A phenylalanine on a helix, next to a tyrosine, marks one end of the binding site on NAD(P)H-dependent oxidoreductase subunit E from Murdochiella; acidic and amide side chains line the rest. The binder was a 122-residue nanobody, numbered sequentially rather than by an antibody scheme. All structures and effects were computed by comparing modelled interfaces, not measured.

Target sequence, possibly a single domain: MKVKICTGTRCVFYGADNILDNVTDLKESLYEYPSVPEGADFEIELCSCDGTCKTSEKRIAPVVTIDGEKMTKATSPQVMERILDGLQEEE

Starting nanobody: EVQLQASGGGFVQPGGSLRLSCAASGATSPDDRMGWFRQAPGKEREFVSAITNRYGERHYYADSVKGRFTISRDNSKNTVYLQMNSLRAEDTATYYCAWARLPYYDGPYEYWGQGTQVTVSS

Folding the sequences together gives this model.
Amino acid sequence: MKVKICTGTRCVFYGADNILDNVTDLKESLYEYPSVPEGADFEIELCSCDGTCKTSEKRIAPVVTIDGEKMTKATSPQVMERILDGLQEEE
Amino acid sequence: EVQLQASGGGFVQPGGSLRLSCAASGATSPDDRMGWFRQAPGKEREFVSAITNRYGERHYYADSVKGRFTISRDNSKNTVYLQMNSLRAEDTATYYCAWARLPYYDGPYEYWGQGTQVTVSS
């Protein structure tokens, strides 16, 4: 599993730094989640803004992409739930 | 209810250093998110650096400043610093500190300072 977090200006303005902070803590504390298989893990990748949120009529920031699936207006609970769900499926 | 005072800007030659300060007052928390943004004339505001404390102190940097700038925080003084080294002409901008209170979670930076001017020119 690869979690890409956009660190462009609009994404950080709307909380991408907080998402990154929470996702980093989740990665470091996966052993505390009994539903997660032993040895499960994921990669965190930071990416630059691709310009999509600058050209959109409505806000899509923050943008998080998990295994190629783009999540717009992302929040920490949504991202963390998607990560945990994906790790349970990777047995 | 959070007021921010940024200071420490000035004129500096390329390769020089400056240290910006952002003092916060009002209803603040040690776990608040704090950041620096900058805006050059005719350009959009740009993220520079952020510091968080919810899970211990963590630092985030835009690629353009990584390795040259260092963010730090003094919680006893409610002050955030930006140490800027190896300054370049493209670092010329008004630098704004910004503050996002918990429990805003993933909410925007709501509170902004007036900014401090940094000019890098030979």
């Amino acid at each position: 599993m690869k979690v890409k977090i956009c660190t462009g200006t609009r994404c950080v303005f709307y909380g991408a730094d907080n998402i990154l902070d929470n996702v980093t803590d989740l990665k470091e504390s996966l052993y505390e989640y009994p539903s997660v298989p032993e040895g499960a893990d994921f990669e965190i990748e930071l990416c630059s803004c691709d310009g999509t949120c600058k050209t959109s009529e409505k806000r899509i920031a923050p943008v998080v992409t998990i295994d190629g699936e783009k999540m717009t207006k992302a929040t920490s609970p949504q991202v963390m739930e998607r990560i945990l769900d994906g790790l349970q499926e990777e047995e | 209810e959070v007021q921010l005072q940024a200071s420490g800007g000035g004129f500096v030659q390329p390769g020089g250093s400056l240290r910006l300060s952002c003092a916060a007052s009002g209803a603040t928390s040690p776990d608040d998110r704090m950041g620096w943004f900058r805006q050059a004339p005719g350009k959009e505001r740009e993220f520079v650096s952020a510091i968080t404390n919810r899970y211990g102190e963590r630092h985030y940097y835009a690629d353009s400043v990584k390795g040259r700038f260092t963010i730090s925080r003094d919680n006893s003084k409610n002050t955030v610093y930006l140490q800027m080294n190896s300054l370049r002409a493209e670092d010329t901008a008004t630098y704004y500190c910004a503050w996002a209170r918990l429990p805003y979670y993933d909410g925007p930076y709501e509170y902004w300072g007036q900014g401090t001017q940094v000019t890098v020119s030979s």

Each round altered the parent sequence, the best design up to that point. Changed residues belong to the binder, and the partners they touch belong to the target.

## Round 1: Arg58Tyr, Asp106Glu, Tyr109Trp

Arg58 in CDR2 formed salt bridges with target Asp21 and Glu28. In CDR3, Asp106 hydrogen-bonded to Asn18 and Ser76, while Tyr109 lay against Val12, Phe13 and Asp17. The changes were predicted to diminish binding. No reliable binding mode emerged; losing a positive charge beside the acids may have contributed.

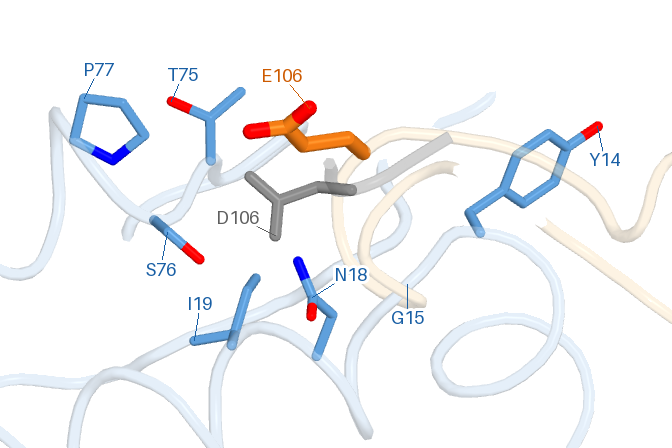
Asp106Glu overlaid on the parent pose near target Asn18 and Ser76, with the old side chain gray, the new one orange and target residues blue. Only one of the repeated predictions is pictured each time, with dashes for its possible hydrogen bonds; the text follows the consensus of the predictions, so the two can differ.

## Round 2: Arg33Ser, Asp106Thr

Arg33 in CDR1 paired with target Asp17, and Asp106 bonded to Asn18 and Ser76. Replacing both was expected to reduce affinity greatly. The complex could not be modelled with confidence, possibly because serine cannot supply the salt bridge.

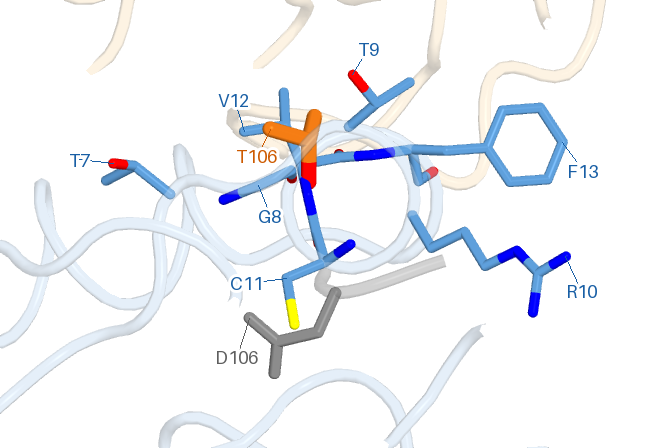
Asp106Thr overlaid on the parent pose, with target Thr7 through Phe13.

## Round 3: Ala50Tyr, Arg58Glu, Asp106Gly

Ala50 in CDR2 touched target Asp17, Arg58 paired with Asp21 and Glu28, and Asp106 reached Asn18 and Ser76. This variant was far inferior by the score, and its placement was uncertain. Glutamate could be repelled by the acids and tyrosine could crowd Asp17, but neither was tested alone.

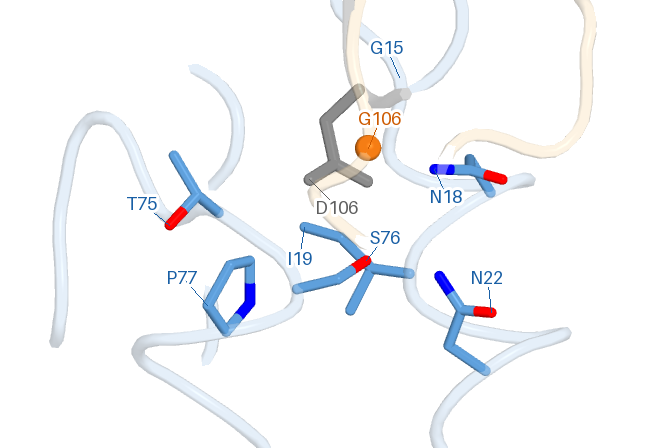
Asp106Gly near target Asn18, Thr75 and Ser76.

## Round 4: Pro103Gly, Asp106Gly

Pro103 in CDR3 had no stable partner, whereas Asp106 bonded to target Asn18 and Ser76. The two glycines were predicted to boost binding and entered the parent sequence. Both hydrogen-bonded to Asn18 through their backbones, and Gly103 also reached Asn22. Together they probably let the loop fit closer to the helix.

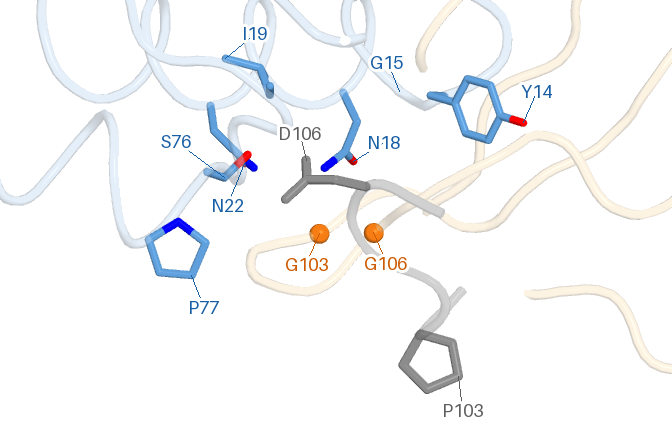
Pro103Gly and Asp106Gly beside target Asn18, Asn22 and Ser76.

## Round 5: Arg54Gly

In the new parent, Arg54 in CDR2 had gained a salt bridge with target Asp21 and a hydrogen bond to Asn22. Removing its side chain was expected to enhance affinity, and the change was kept. Gly54 made no lasting contact, so contacts did not explain the gain.

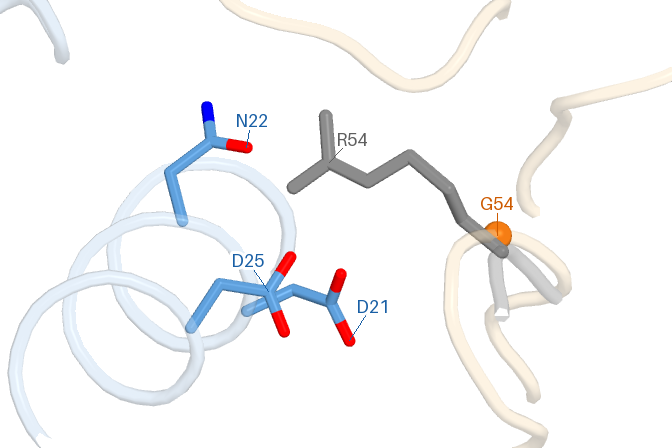
Arg54Gly near target Asp21, Asn22 and Asp25.

## Round 6: Arg33Trp, Leu102Phe, Gly107Asp

Arg33 paired with target Asp17. In CDR3, Leu102 rested on Asn18 and Asp21, and Gly107 grazed Tyr14 and Gly15. Predicted binding diminished sharply, with no dependable pose. Lost charge pairing and added bulk were both plausible causes.

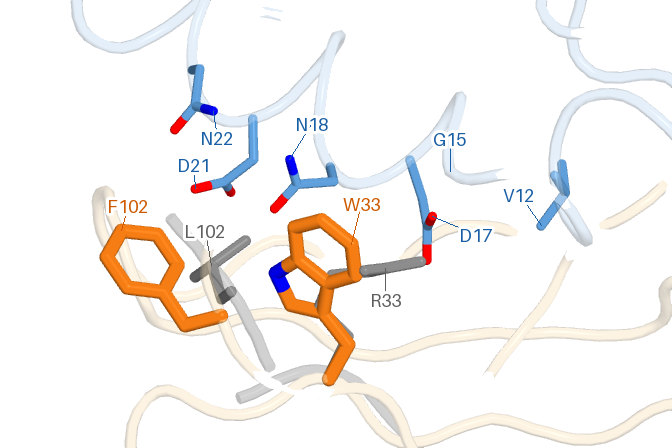
Arg33Trp and Leu102Phe overlaid on the parent pose near target Asp17, Asn18 and Asp21.

## Round 7: Arg33His, Arg58His, Pro108Leu

The two arginines engaged target Asp17, Asp21, Asp25 and Glu28, while Pro108 in CDR3 lay on Tyr14. A large reduction in affinity was expected, and the binder's position was unresolved. Histidine, shorter and mostly neutral, was probably a poor substitute opposite these acids.

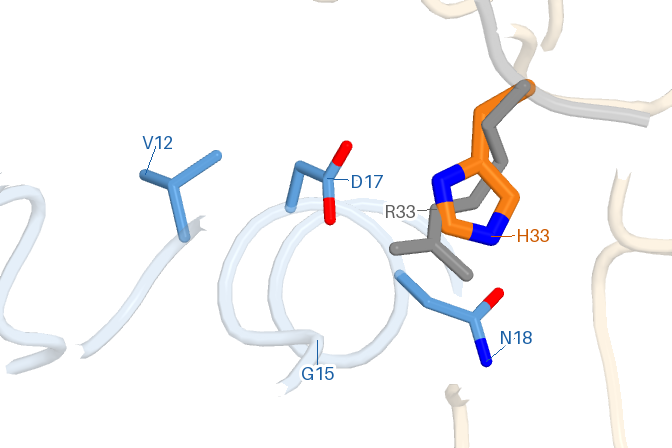
Arg33His near target Asp17 and Asn18.

## Round 8: Gly103Tyr, Tyr104Leu, Gly107His

Within CDR3, Gly103 bonded to target Asn18 and Asn22, Tyr104 covered Pro77 and Met80, and Gly107 skimmed Tyr14 and Gly15. The score placed this variant far below its parent. Leu104 kept Pro77 and gained a backbone bond to Ser76, but Tyr103 lost Asn22, and binder Gly106 lost Asn18. Large side chains replacing glycines may have displaced the loop.

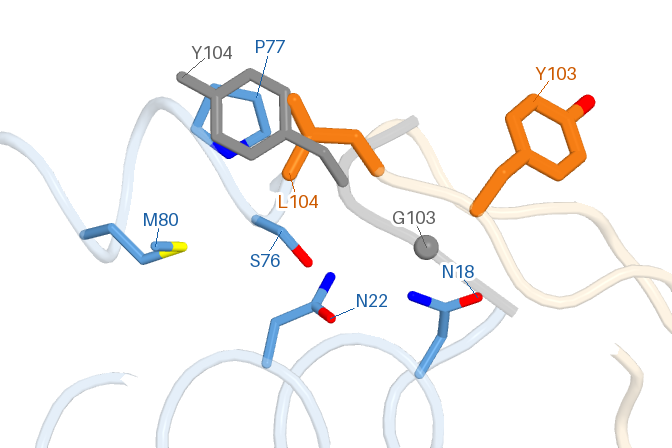
Gly103Tyr and Tyr104Leu near target Asn18, Asn22, Pro77 and Met80.

## Round 9: Arg101Asn, Leu102Val, Tyr104His

Arg101 in CDR3 brushed target Asn18, Leu102 touched Asn18 and Asp21, and Tyr104 met Pro77 and Met80. The combination was predicted to diminish binding. None of the replacements held a consistent contact, suggesting that this stretch had loosened from the target.

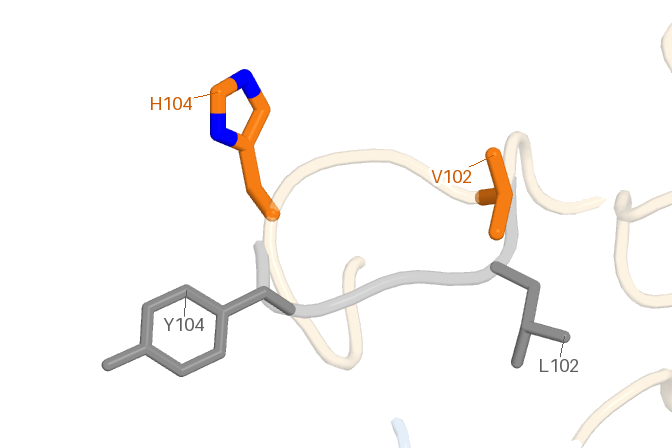
Leu102Val and Tyr104His, with the old binder overlaid on the new pose and no target residue close enough to draw.

## Round 10: Thr52Phe

Thr52 in CDR2 hydrogen-bonded to target Asp21. Phenylalanine here was inferior by the score. It pressed against Asp17 and Asp21 without bonding to either, and the missing hydroxyl was the likely cost.

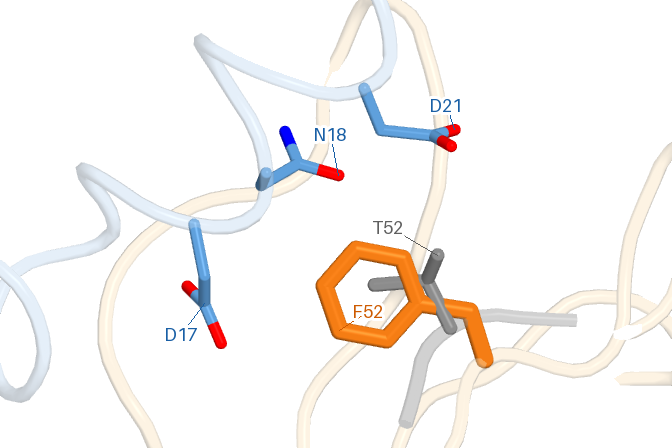
Thr52Phe beside target Asp17 and Asp21.

## Round 11: Pro108Met

Pro108 rested against target Tyr14. Methionine alone was expected to reduce affinity substantially. No trustworthy pose was available to show why; in this parent, the loop may have relied on proline's rigidity.

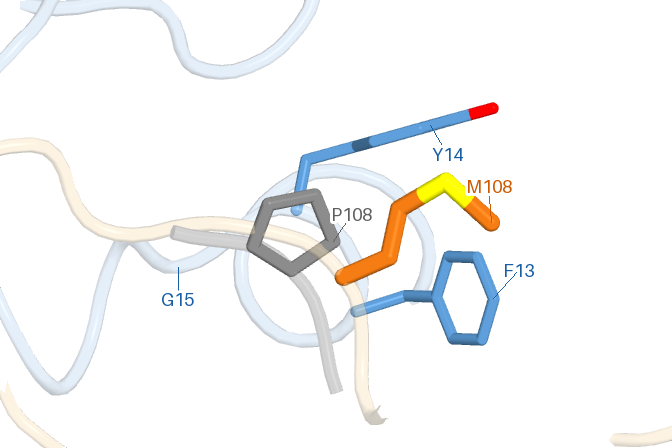
Pro108Met near target Phe13 and Tyr14.

## Round 12: Leu102Gln

Leu102 lay against target Asn18 and Asp21. Glutamine left predicted binding essentially unchanged and was not adopted. It hydrogen-bonded to Asp21, apparently an even trade for leucine's packing.

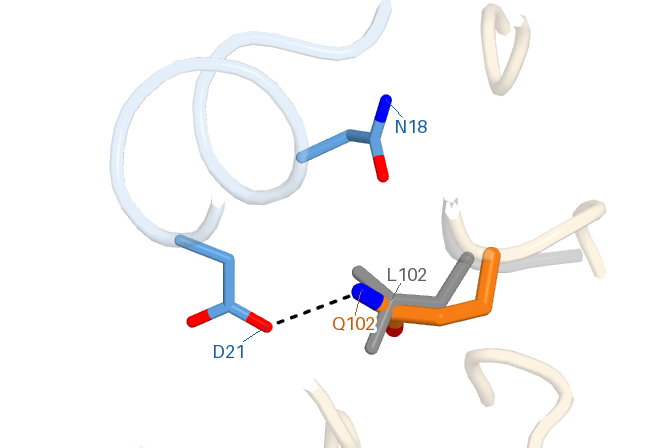
Leu102Gln beside target Asn18 and Asp21.

## Round 13: Leu102Ser, Tyr104Leu, Pro108Met

Leu102 touched target Asn18 and Asp21, Tyr104 covered Pro77 and Met80, and Pro108 met Tyr14. The triple change was superior by the score and became the parent sequence. Ser102 only grazed Asn18, Leu104 retained both partners, and Met108 spanned Phe13 and Tyr14. Framework Glu44 also gained a salt bridge with target Lys54. Given round 11, methionine seemed to depend on the accompanying changes, perhaps because smaller residues let the loop resettle.

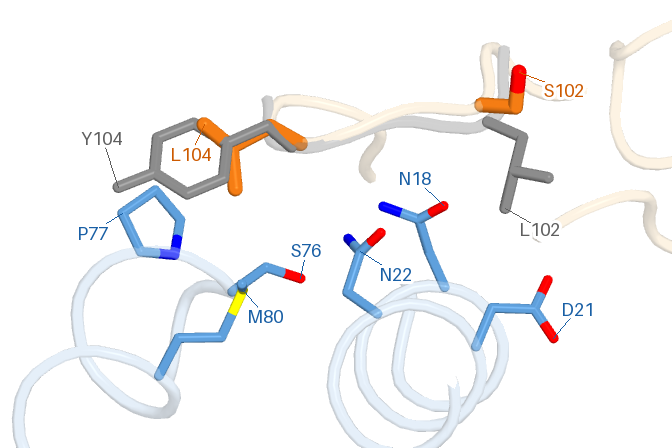
Leu102Ser and Tyr104Leu near target Asn18, Asp21, Pro77 and Met80.

## Round 14: Gly103Phe

The Gly103 backbone bonded to target Asn18 and Asn22. Phenylalanine was predicted to diminish binding severely. The Asn22 bond disappeared, and binder Leu104 left Met80, consistent with a loop that had little room for a ring.

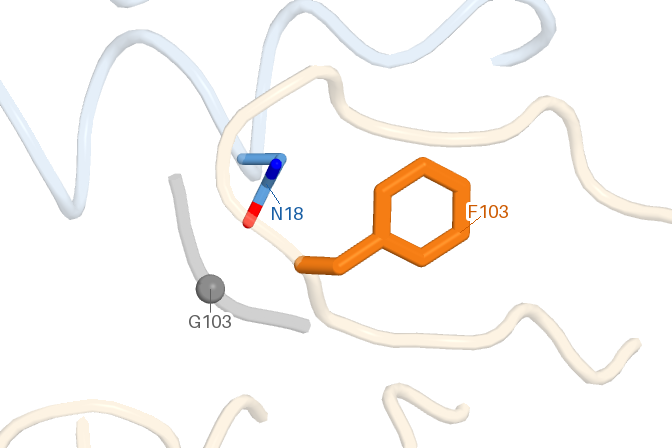
Gly103Phe beside target Asn18.

## Round 15: Gly107Pro, Met108Pro

Gly107 lightly touched target Phe13, Tyr14, Gly15 and Asn18, and Met108 covered the two aromatic rings. With consecutive prolines, expected affinity fell steeply. Pro108 still met both rings, but Pro107 lost contact, and the salt bridges to target Lys54 and Asp25 vanished. A stiffer loop may have shifted the binder.

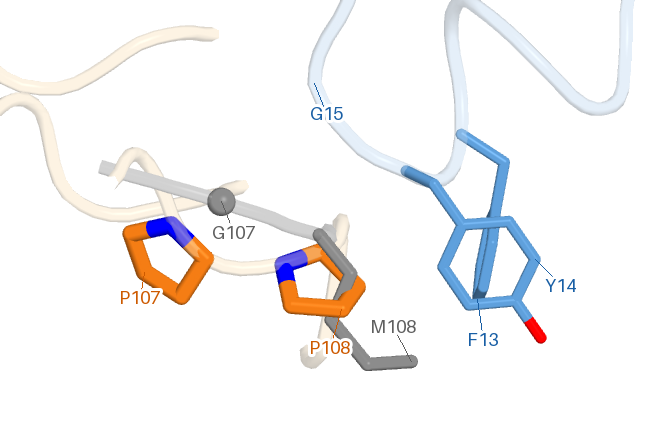
Gly107Pro and Met108Pro near target Phe13, Tyr14 and Gly15.

## Round 16: Gly54Asn, Leu104His, Met108His

Gly54 skimmed target Asp21 and Asp25, Leu104 sat on Pro77 and Met80, and Met108 on Phe13 and Tyr14. The result was much inferior by the score. Asn54 bonded to Asn18 and Asp21, and His108 kept both rings, but His104 made only glancing contacts. As in round 9, histidine seemed poorly suited to the nonpolar Pro77 and Met80 patch, though it was never tested alone.

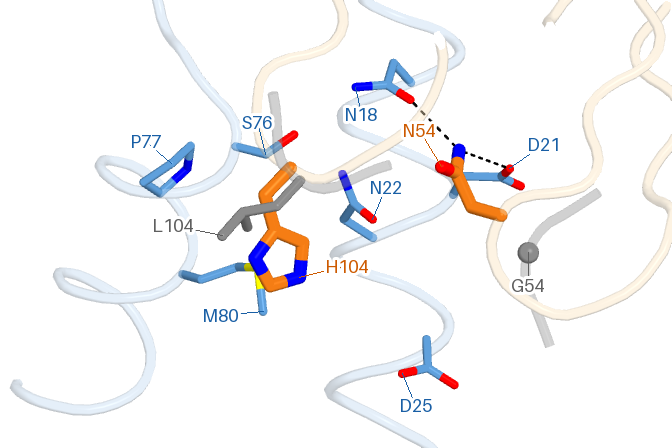
Gly54Asn and Leu104His near target Asn18, Asp21, Pro77 and Met80.

## Round 17: Gly103Ser

Gly103 held backbone bonds to target Asn18 and Asn22. Serine was expected to reduce affinity. Only the Asn18 bond persisted, suggesting that even a small side chain disturbed the loop.

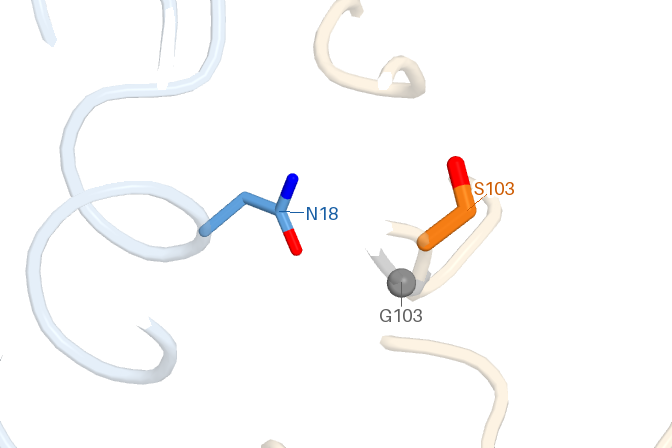
Gly103Ser beside target Asn18.

## Round 18: Thr52Ile, Gly103Ser

Thr52 bonded to target Asp21, and Gly103 to Asn18 and Asn22. Changing both was predicted to diminish binding greatly, more than serine alone had. Ser103 kept both bonds this time, so the Asn22 bond could not be the whole reason glycine was preferred. Ile52, like phenylalanine earlier, touched Asp17 and Asp21 without a hydrogen bond, which probably added to the loss.

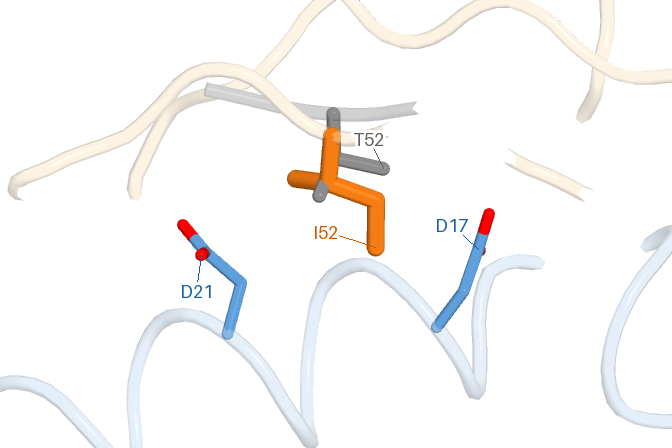
Thr52Ile beside target Asp17 and Asp21.

## Final design and target preferences

The best design came from round 13 and carried Arg54Gly, Leu102Ser, Pro103Gly, Tyr104Leu, Asp106Gly and Pro108Met. It was far superior to the starting nanobody by the score, and its interface was modelled with confidence.

Final sequence: EVQLQASGGGFVQPGGSLRLSCAASGATSPDDRMGWFRQAPGKEREFVSAITNGYGERHYYADSVKGRFTISRDNSKNTVYLQMNSLRAEDTATYYCAWARSGLYGGMYEYWGQGTQVTVSS

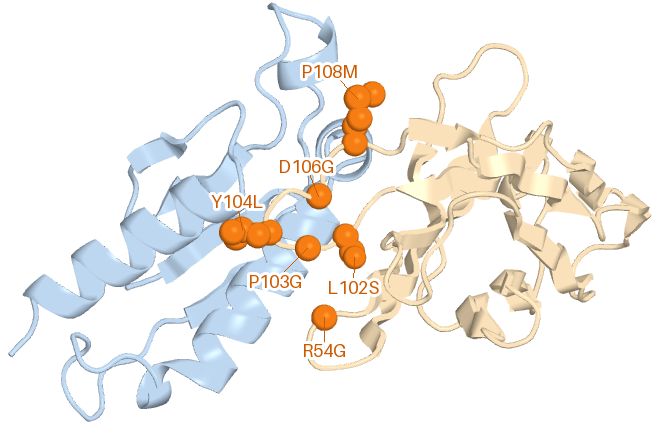
The final complex, with the target pale blue, the binder pale orange and side chains differing from the start as orange spheres.

The predictions favored positive charges and hydrogen-bond donors opposite the target's acids: binder Arg33 for Asp17, Arg58 for Asp21, Asp25 and Glu28, and the hydroxyls of Thr52 and Tyr60 for Asp21. Target Asn18 and Asn22 were best met by bare backbone, from binder Gly103 and Gly106. Target Phe13 was surrounded by binder Phe37, Arg45, Met108, Tyr109 and Trp112, while Pro77 and Met80 suited leucine or tyrosine at binder position 104.

The predictions disfavored side chains at binder position 103 and nonpolar replacements for Thr52. Every variant lacking Arg33, Arg58 or Gly107, or carrying His104, also fared worse, although always alongside other changes. Extra contacts were not automatically useful: glycine outperformed a salt-bridging arginine at position 54, and methionine at 108 was favored only together with Ser102 and Leu104.